# Side-chain swaps in a nanobody against a helix-turn-helix DNA binding domain protein

The target is a helix-turn-helix DNA binding domain protein.

Target sequence: MHLPGTPGPTLIDIYSALTLEERDALVPHLIGDTSADWLASILRIHGHDVSATTIRTYRRSLRQEGGSSERAA

Starting nanobody, numbered sequentially along its chain: EVQLVESGGGVVQPGGSLRLSCAASGFSISDYAMYWYRQAAGIERELIASIGLPLATYYVDSVKGRFTISRDNSENTMYLQMNSLRAEDTGLYYCASSRRLIRLLNNNLDYWGQGTLVTVSS

Folding the sequences together gives this model.
């Protein structure tokens, strides 16, 4: 699996069901600044049931694992 | 061949309402995701609302609670009901569609209307 970090089972399942071209296009949206609500919406439109919360949780885990977090101050 | 034709734009006072229509031909909207974009002067076109299958909808935060996207499959037409309009809602409104996820992910949708102008001004 080429998703960075520690994706949950929903994102793993979706990624596994996509074509290689779709996988390559999806990863920048998942790890970037694309609206989680929009991204979940278009994935659901194409048959991939996922919530915006799932995407936000994944992004939060990436920030923590990457050694970069929002500063407390 | 696919055509999307917007209508319903016009001039309205702040706080007013408009209903935009997007009439589709060449495909059945019941089988496709449909999108509303808006473009204000000097800015890139932005997605503001979408409707998918069966009833998945999305709204950008700035229009949530004020705009409602809907469709009428028997008329093959999508609508955008715009309430509580503000000056910043002024712009050219486009409908758009694509069959393929890859086109959405690459921000390169296949089908666009020509746009309908909405002006919110007192």
């Amino acid at each position: 699996m080429h998703l960075p970090g520690t994706p949950g089972p929903t994102l793993i399942d979706i990624y596994s069901a996509l074509t290689l071209e779709e996988r390559d296009a999806l990863v920048p949206h998942l790890i970037g600044d694309t609206s989680a609500d929009w991204l979940a919406s278009i994935l659901r439109i194409h048959g991939h049931d996922v919530s915006a919360t799932t995407i936000r949780t994944y992004r939060r885990s990436l920030r923590q694992e990457g050694g970069s977090s929002e500063r407390a101050a | 061949e696919v055509q999307l034709v917007e209508s319903g734009g016009g001039v309205v006072q702040p706080g007013g309402s408009l209903r935009l229509s997007c009439a589709a031909s060449g495909f059945s909207i019941s089988d496709y995701a449909m999108y509303w974009y808006r473009q204000a002067a000097g800015i890139e076109r932005e997605l503001i609302a979408s409707i998918g299958l069966p009833l998945a909808t999305y709204y950008v935060d700035s229009v949530k609670g004020r705009f409602t996207i809907s469709r009428d499959n028997s008329e093959n037409t999508m609508y955008l009901q715009m309430n509580s309009l503000r000056a910043e809602d002024t712009g050219l409104y486009y409908c758009a569609s694509s069959r393929r996820l890859i086109r959405l992910l690459n921000n390169n949708l296949d089908y666009w209307g020509q746009g309908t102008l909405v002006t919110v001004s007192s």

Every structure and effect described here comes from comparing computer predictions, not from measurement.

## A56G+R100G

The mutant A56G+R100G is computed to be unfavorable, so the starting design remains the running best. In the nanobody, A56 of CDR2 has no lasting target contact, and R100 of CDR3 only grazes target H46. With both as glycine, the binder cannot be placed reliably. Such sparse contacts do not explain the loss, though added loop flexibility may contribute.

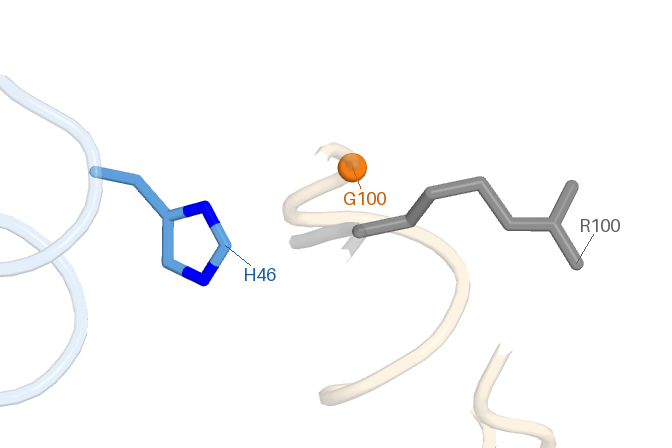
R100G is shown near target H46, with the old side chain gray, the new residue orange and the target blue. These views use one predicted model apiece and draw its polar contacts as dashes; some don't hold up in repeat predictions, and the text doesn't count them.

## L105Q

With L105Q, computed binding goes down. The CDR3 leucine rests against target A25, L26 and H29 and makes a backbone hydrogen bond to H29. The glutamine mutant has no dependable binding geometry, plausibly because a polar amide is a poor match for this largely nonpolar patch of helix.

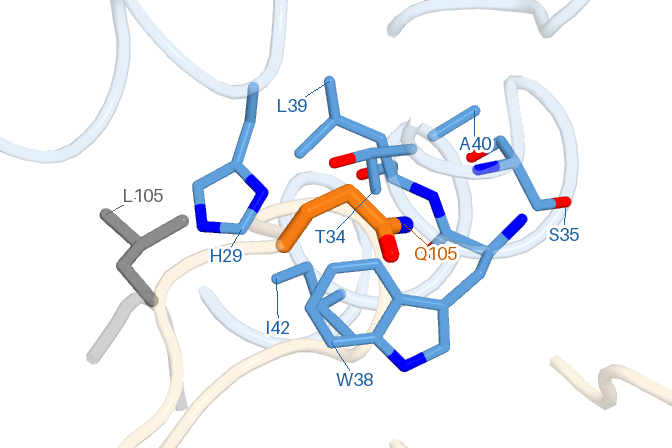
L105Q is overlaid on the earlier pose, beside target H29, W38, L39 and I42.

## L53K+P54N

The CDR2 pair L53K+P54N is computed to be favorable and becomes the running best. Binder L53 only brushes target I45, and K53 has no regular partner. Where P54 made no steady contact, N54 hydrogen-bonds to the backbone of target R44. Elsewhere, binder Y35 gains a hydrogen bond to target H46, and binder Y58 settles against target S41.

Asparagine can donate a hydrogen bond where proline cannot, which may explain the gain, but neither swap is tested alone.

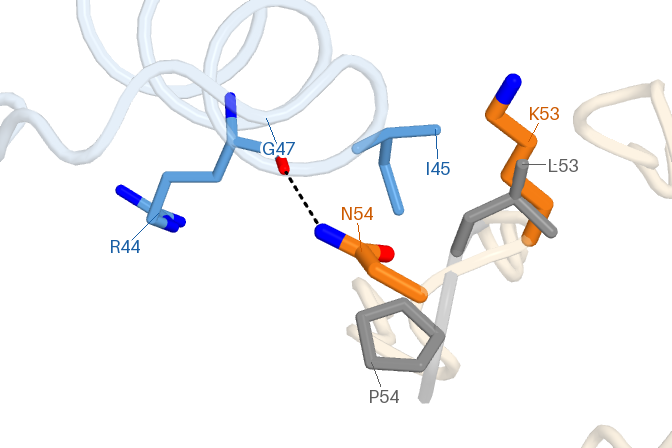
L53K+P54N is shown near target R44, I45 and G47, with the old binder overlaid on the new pose.

## A33L+Y58I

Computed binding falls sharply for A33L+Y58I. In the running best, A33 of CDR1 lightly touches target I45 and H46, while Y58 of CDR2 lies against target S41. The mutant yields no trustworthy complex. Leucine may crowd a space suited to alanine, or branched isoleucine may fail to replace the flat tyrosine ring.

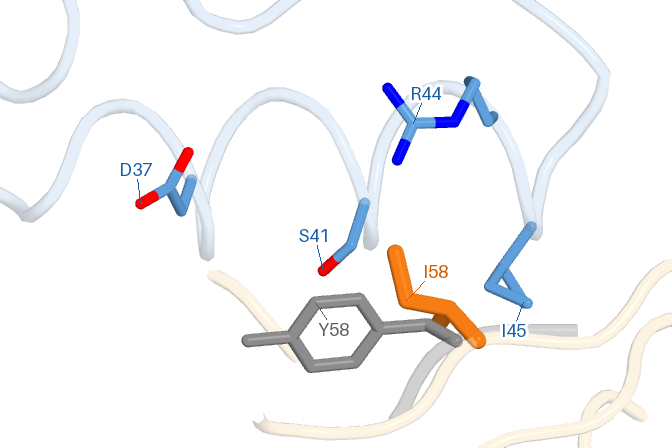
Y58I is superimposed on the earlier pose, near target D37, S41, R44 and I45.

## G52L+R100Q

G52L+R100Q is computed to be strongly unfavorable. Binder G52, in CDR2, just reaches target I45, and binder R100 skims target E21 and H46. After the swaps, the nanobody's placement is uncertain. A glycine so close to the target may leave no room for a side chain, although the glutamine could share the blame.

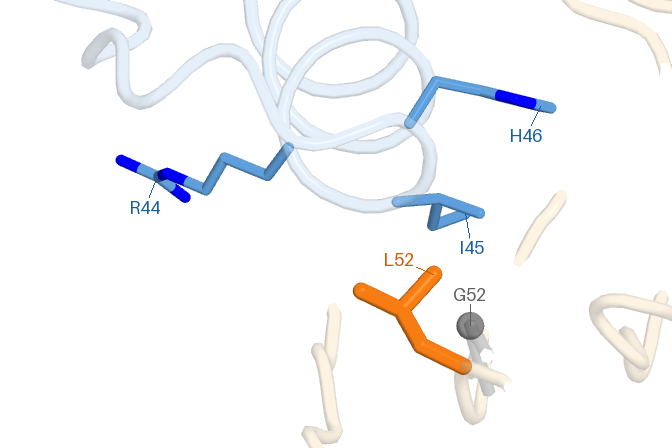
G52L appears alongside target R44, I45 and H46.

## G52F+L101H

For G52F+L101H, computed binding drops steeply. Binder L101, in CDR3, normally nestles against target I42, L43 and H46, with binder G52 at the edge of target I45. No convincing arrangement emerges for the mutant. Phenylalanine may be too bulky, and histidine too polar for the leucine's greasy surroundings, but the two effects cannot be separated.

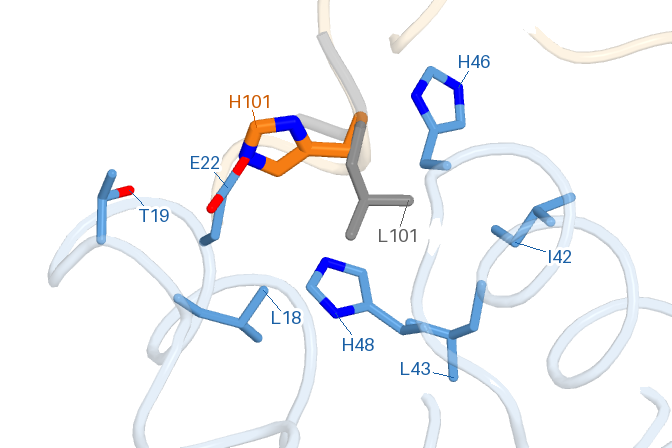
L101H is laid over the earlier pose, among target L18, E22, I42, L43 and H46.

## Y58D+I102R

The combination Y58D+I102R is computed to be unfavorable. Beforehand, binder Y58 leans on target S41, and I102 of CDR3 lies against target E21 and E22. Afterward, the model cannot position the binder with confidence. Arginine looks like a natural partner for glutamates, yet any attraction fails to rescue a mutant that also trades an aromatic ring for a short, charged side chain.

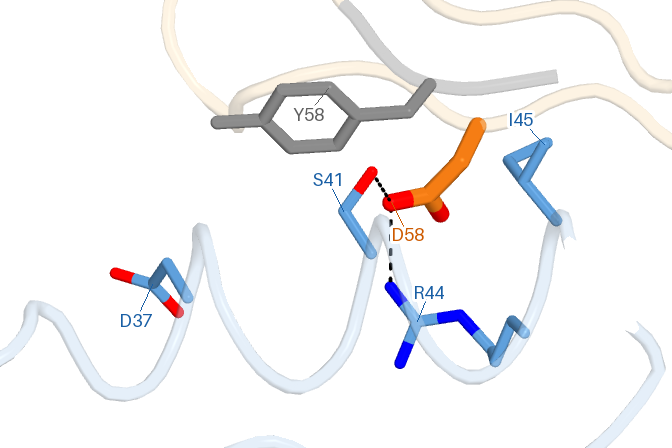
Y58D is drawn with target D37, S41, R44 and I45.

## L104I

With L104I, computed binding goes up substantially, and the swap joins L53K+P54N in the running best. This CDR3 position contacts target W38 and I42 both before and after, while binder L101 loses its contact with target I42.

The contacts alone do not account for so large a gain. Isoleucine matches leucine in size but branches closer to the backbone, so it may fit the hydrophobic surface more closely or steady the loop.

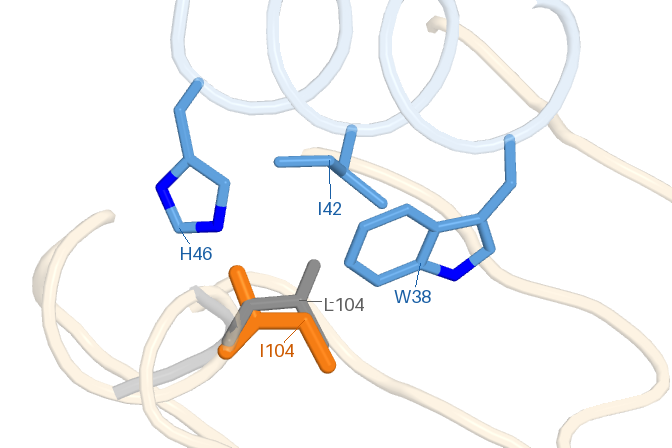
L104I is shown beside target W38, I42 and H46.

## Y35L

Y35L sends computed binding far down. The CDR1 tyrosine hydrogen-bonds to target H46, whereas leucine, shorter and without a hydroxyl, keeps no steady hold on the target. Binder L101 regains target I42 and binder I104 meets target H46, but this extra packing apparently cannot make up for the tyrosine.

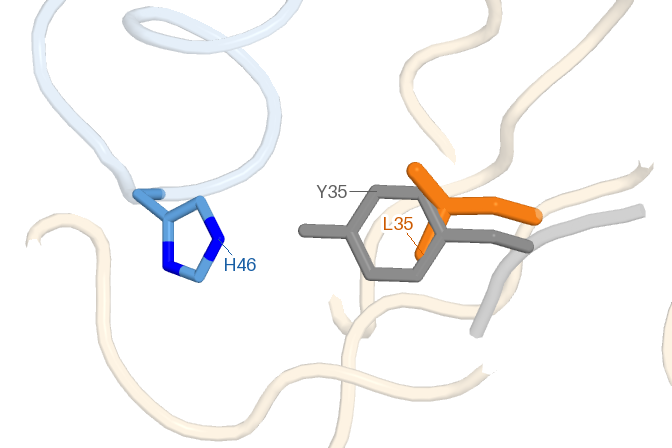
Y35L is pictured with target H46.

## S50T+L105Y

The mutant S50T+L105Y is computed to be highly unfavorable. Binder S50, in CDR2, makes only glancing contact with target I45, while binder L105 sits against target A25, L26 and H29. No reliable complex is predicted once both change. Tyrosine may be too large for the leucine's site, though threonine's extra methyl group could also interfere.

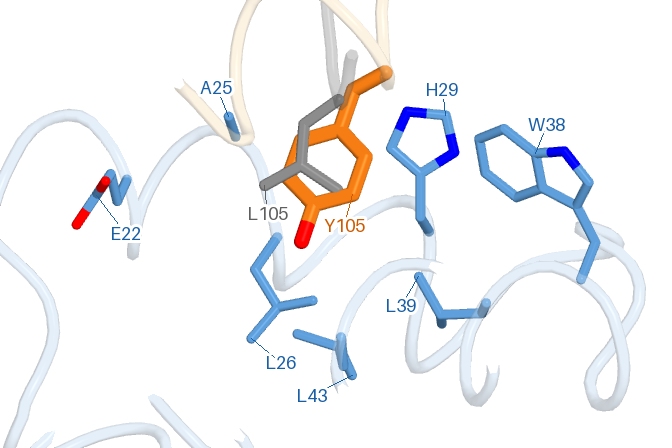
L105Y appears among target A25, L26, H29, W38 and their neighbors.

## Y35H+L105I

Computed binding is essentially unchanged by Y35H+L105I, and the running best stays as it is. Binder H35 loses the tyrosine's hydrogen bond to target H46. Binder I105 keeps target A25 and L26 but gives up both the packing and the backbone bond with H29. Meanwhile, binder L101 picks up target I42, and binder I104 lets go of target W38.

These losses do not readily explain a neutral result. They suggest that the bond to H46 is dispensable in some settings, so its loss may be only part of the trouble with Y35L.

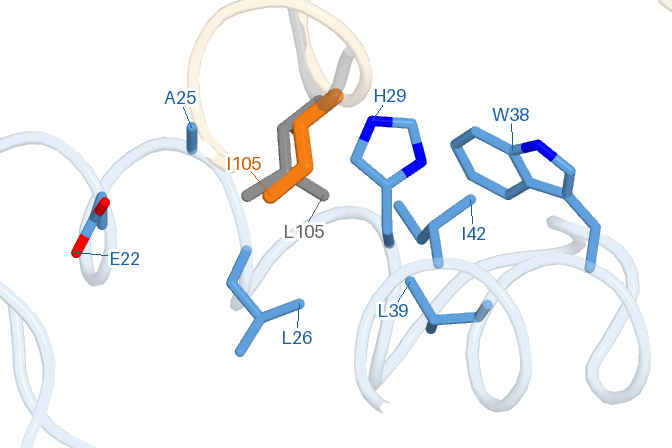
L105I is drawn near target A25, L26, H29, W38 and I42.

## L101Y

L101Y is computed to be very unfavorable. The binder's leucine contacts target L43 and H46, with a backbone hydrogen bond to H46. Tyrosine keeps all of this and also reaches target L18, I42 and H48. Binder A33, I102 and L105 gain contacts with target H46, A25 and W38, respectively.

Touching more of the target need not mean fitting it better. The contacts leave this loss unexplained, though the ring might strain the loop or bury its hydroxyl without a partner.

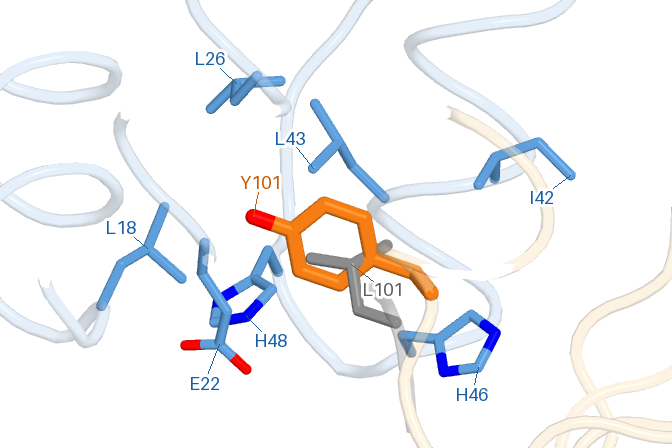
L101Y is shown amid target L18, I42, L43, H46 and H48.

## R100S+I102D

Computed binding goes up with R100S+I102D, and both CDR3 swaps enter the running best. Binder R100, which by now forms a salt bridge with target E21, gives way to a serine that only grazes target E22 and H46. Binder D102 lies against target E21 and E22 as isoleucine did, bringing its negative charge close to that of E22.

Both changes look costly electrostatically, but the neighbors shift too. Binder L101 gains target L18 and moves its backbone hydrogen bond from target H46 to E22, while binder A33 closes onto H46. This rearrangement may outweigh the charge penalty, although neither swap can be credited alone.

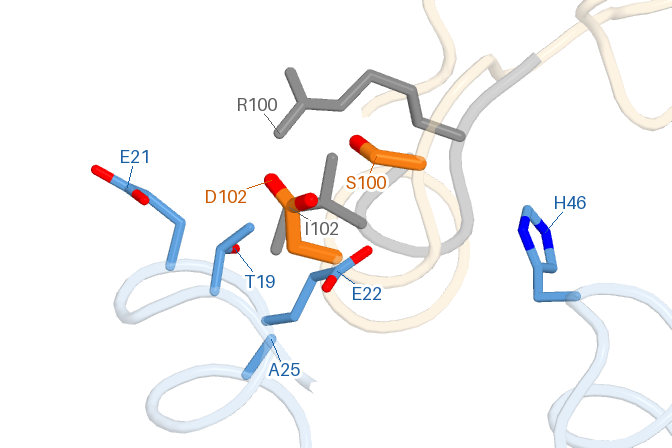
R100S+I102D is displayed with target T19, E21, E22, A25 and H46.

## I51W+D102Y

I51W+D102Y lowers computed binding by a wide margin. Binder position 51, in CDR2, only skims target I45 with either side chain. Binder Y102 removes the charge repulsion and contacts target E21 and A25 instead of E21 and E22, but the backbone bond from binder L101 to E22 disappears. That loss may matter, or the bulky tryptophan may disturb CDR2.

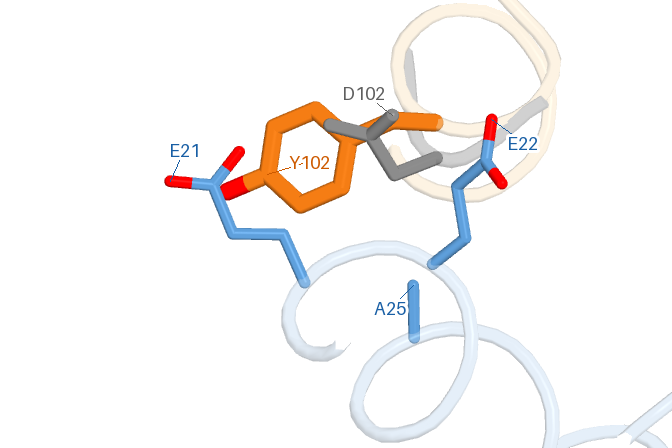
D102Y is seen next to target E21, E22 and A25.

## T57D+I104A

The pair T57D+I104A is computed to be severely unfavorable. Binder position 57, in CDR2, remains on the fringe of target I45. Binder A104 still meets target I42 and adds H46, but probably fills the space less well than isoleucine. Binder L101 also loses its backbone bond to target E22, and binder D102 approaches the like charge of target E21. Either swap could be responsible.

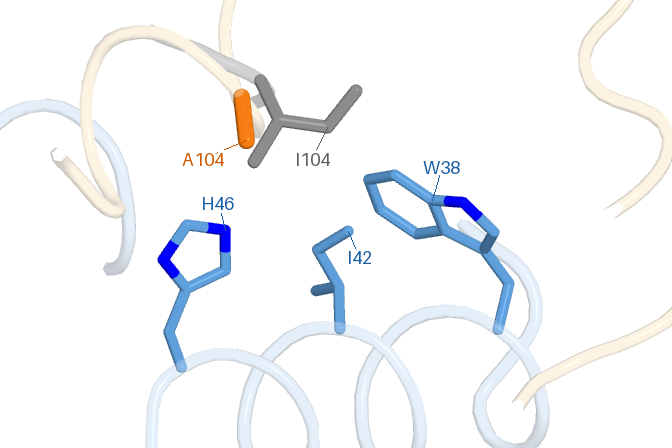
I104A is depicted with target W38, I42 and H46.

## G52Y

With G52Y, computed binding plunges. The binder's glycine sits just within reach of target I45, and tyrosine leaves the complex without a credible pose. This single swap supports what the paired leucine and phenylalanine swaps suggest: position 52 seems to need glycine's small size or its backbone freedom.

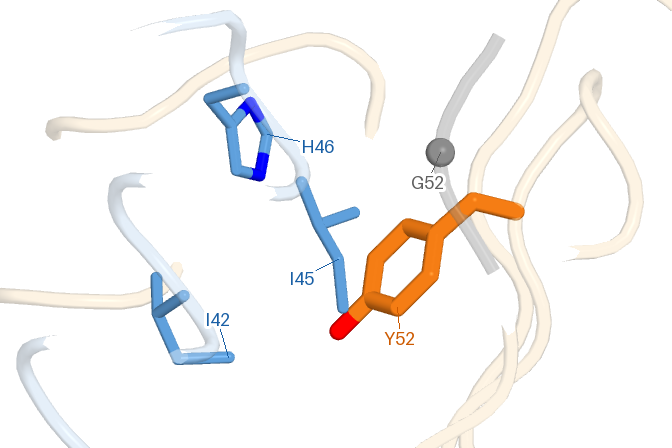
G52Y is shown by target I42, I45 and H46.

## L53K+P54N+R100S+I102D+L104I

The overall best carries L53K+P54N+R100S+I102D+L104I. Its computed binding is far better than that of the starting design, and its interface is predicted with confidence.

Final nanobody: EVQLVESGGGVVQPGGSLRLSCAASGFSISDYAMYWYRQAAGIERELIASIGKNLATYYVDSVKGRFTISRDNSENTMYLQMNSLRAEDTGLYYCASSRSLDRILNNNLDYWGQGTLVTVSS

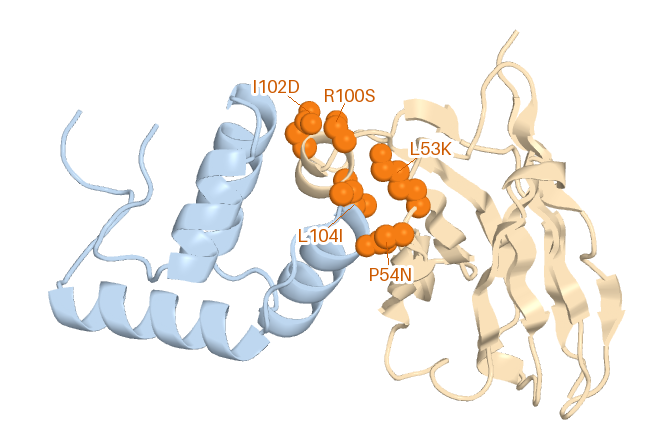
The whole final complex shows the target in pale blue and the binder in pale orange, with side chains that differ from the start as orange spheres.

## What this target wants from a binder

The predictions favor medium-sized aliphatic side chains in CDR3 against the target's helices. Binder L101 covers target L18, E22, L43 and H46, binder I104 meets I42, and binder L105 covers A25, L26, H29 and W38. Isoleucine is much preferred to leucine at 104 and is tolerated at 105 alongside Y35H. Backbone hydrogen bonds from binder L101 and L105 reach target E22 and H29. Small polar residues at binder positions 100 and 102 are favored as a pair, despite the nearby glutamates.

Around this core, the favored design has hydrogen bonds from binder Y35 to target H46 and from binder N54 to the backbone of target R44. The binder's small A33 and A56 lie against target H46 and I45, respectively. Its framework L47 and aromatic Y58 both contact target W38, with Y58 also reaching S41.

The predictions argue against bulk at binder position 52, tyrosine at 101, leucine at 35 and glutamine at 105. Paired swaps add more tentative warnings against enlarging A33, replacing Y58 or shrinking I104. On this surface, computed binding appears to depend more on side-chain shape than on extra contacts or simple charge matching.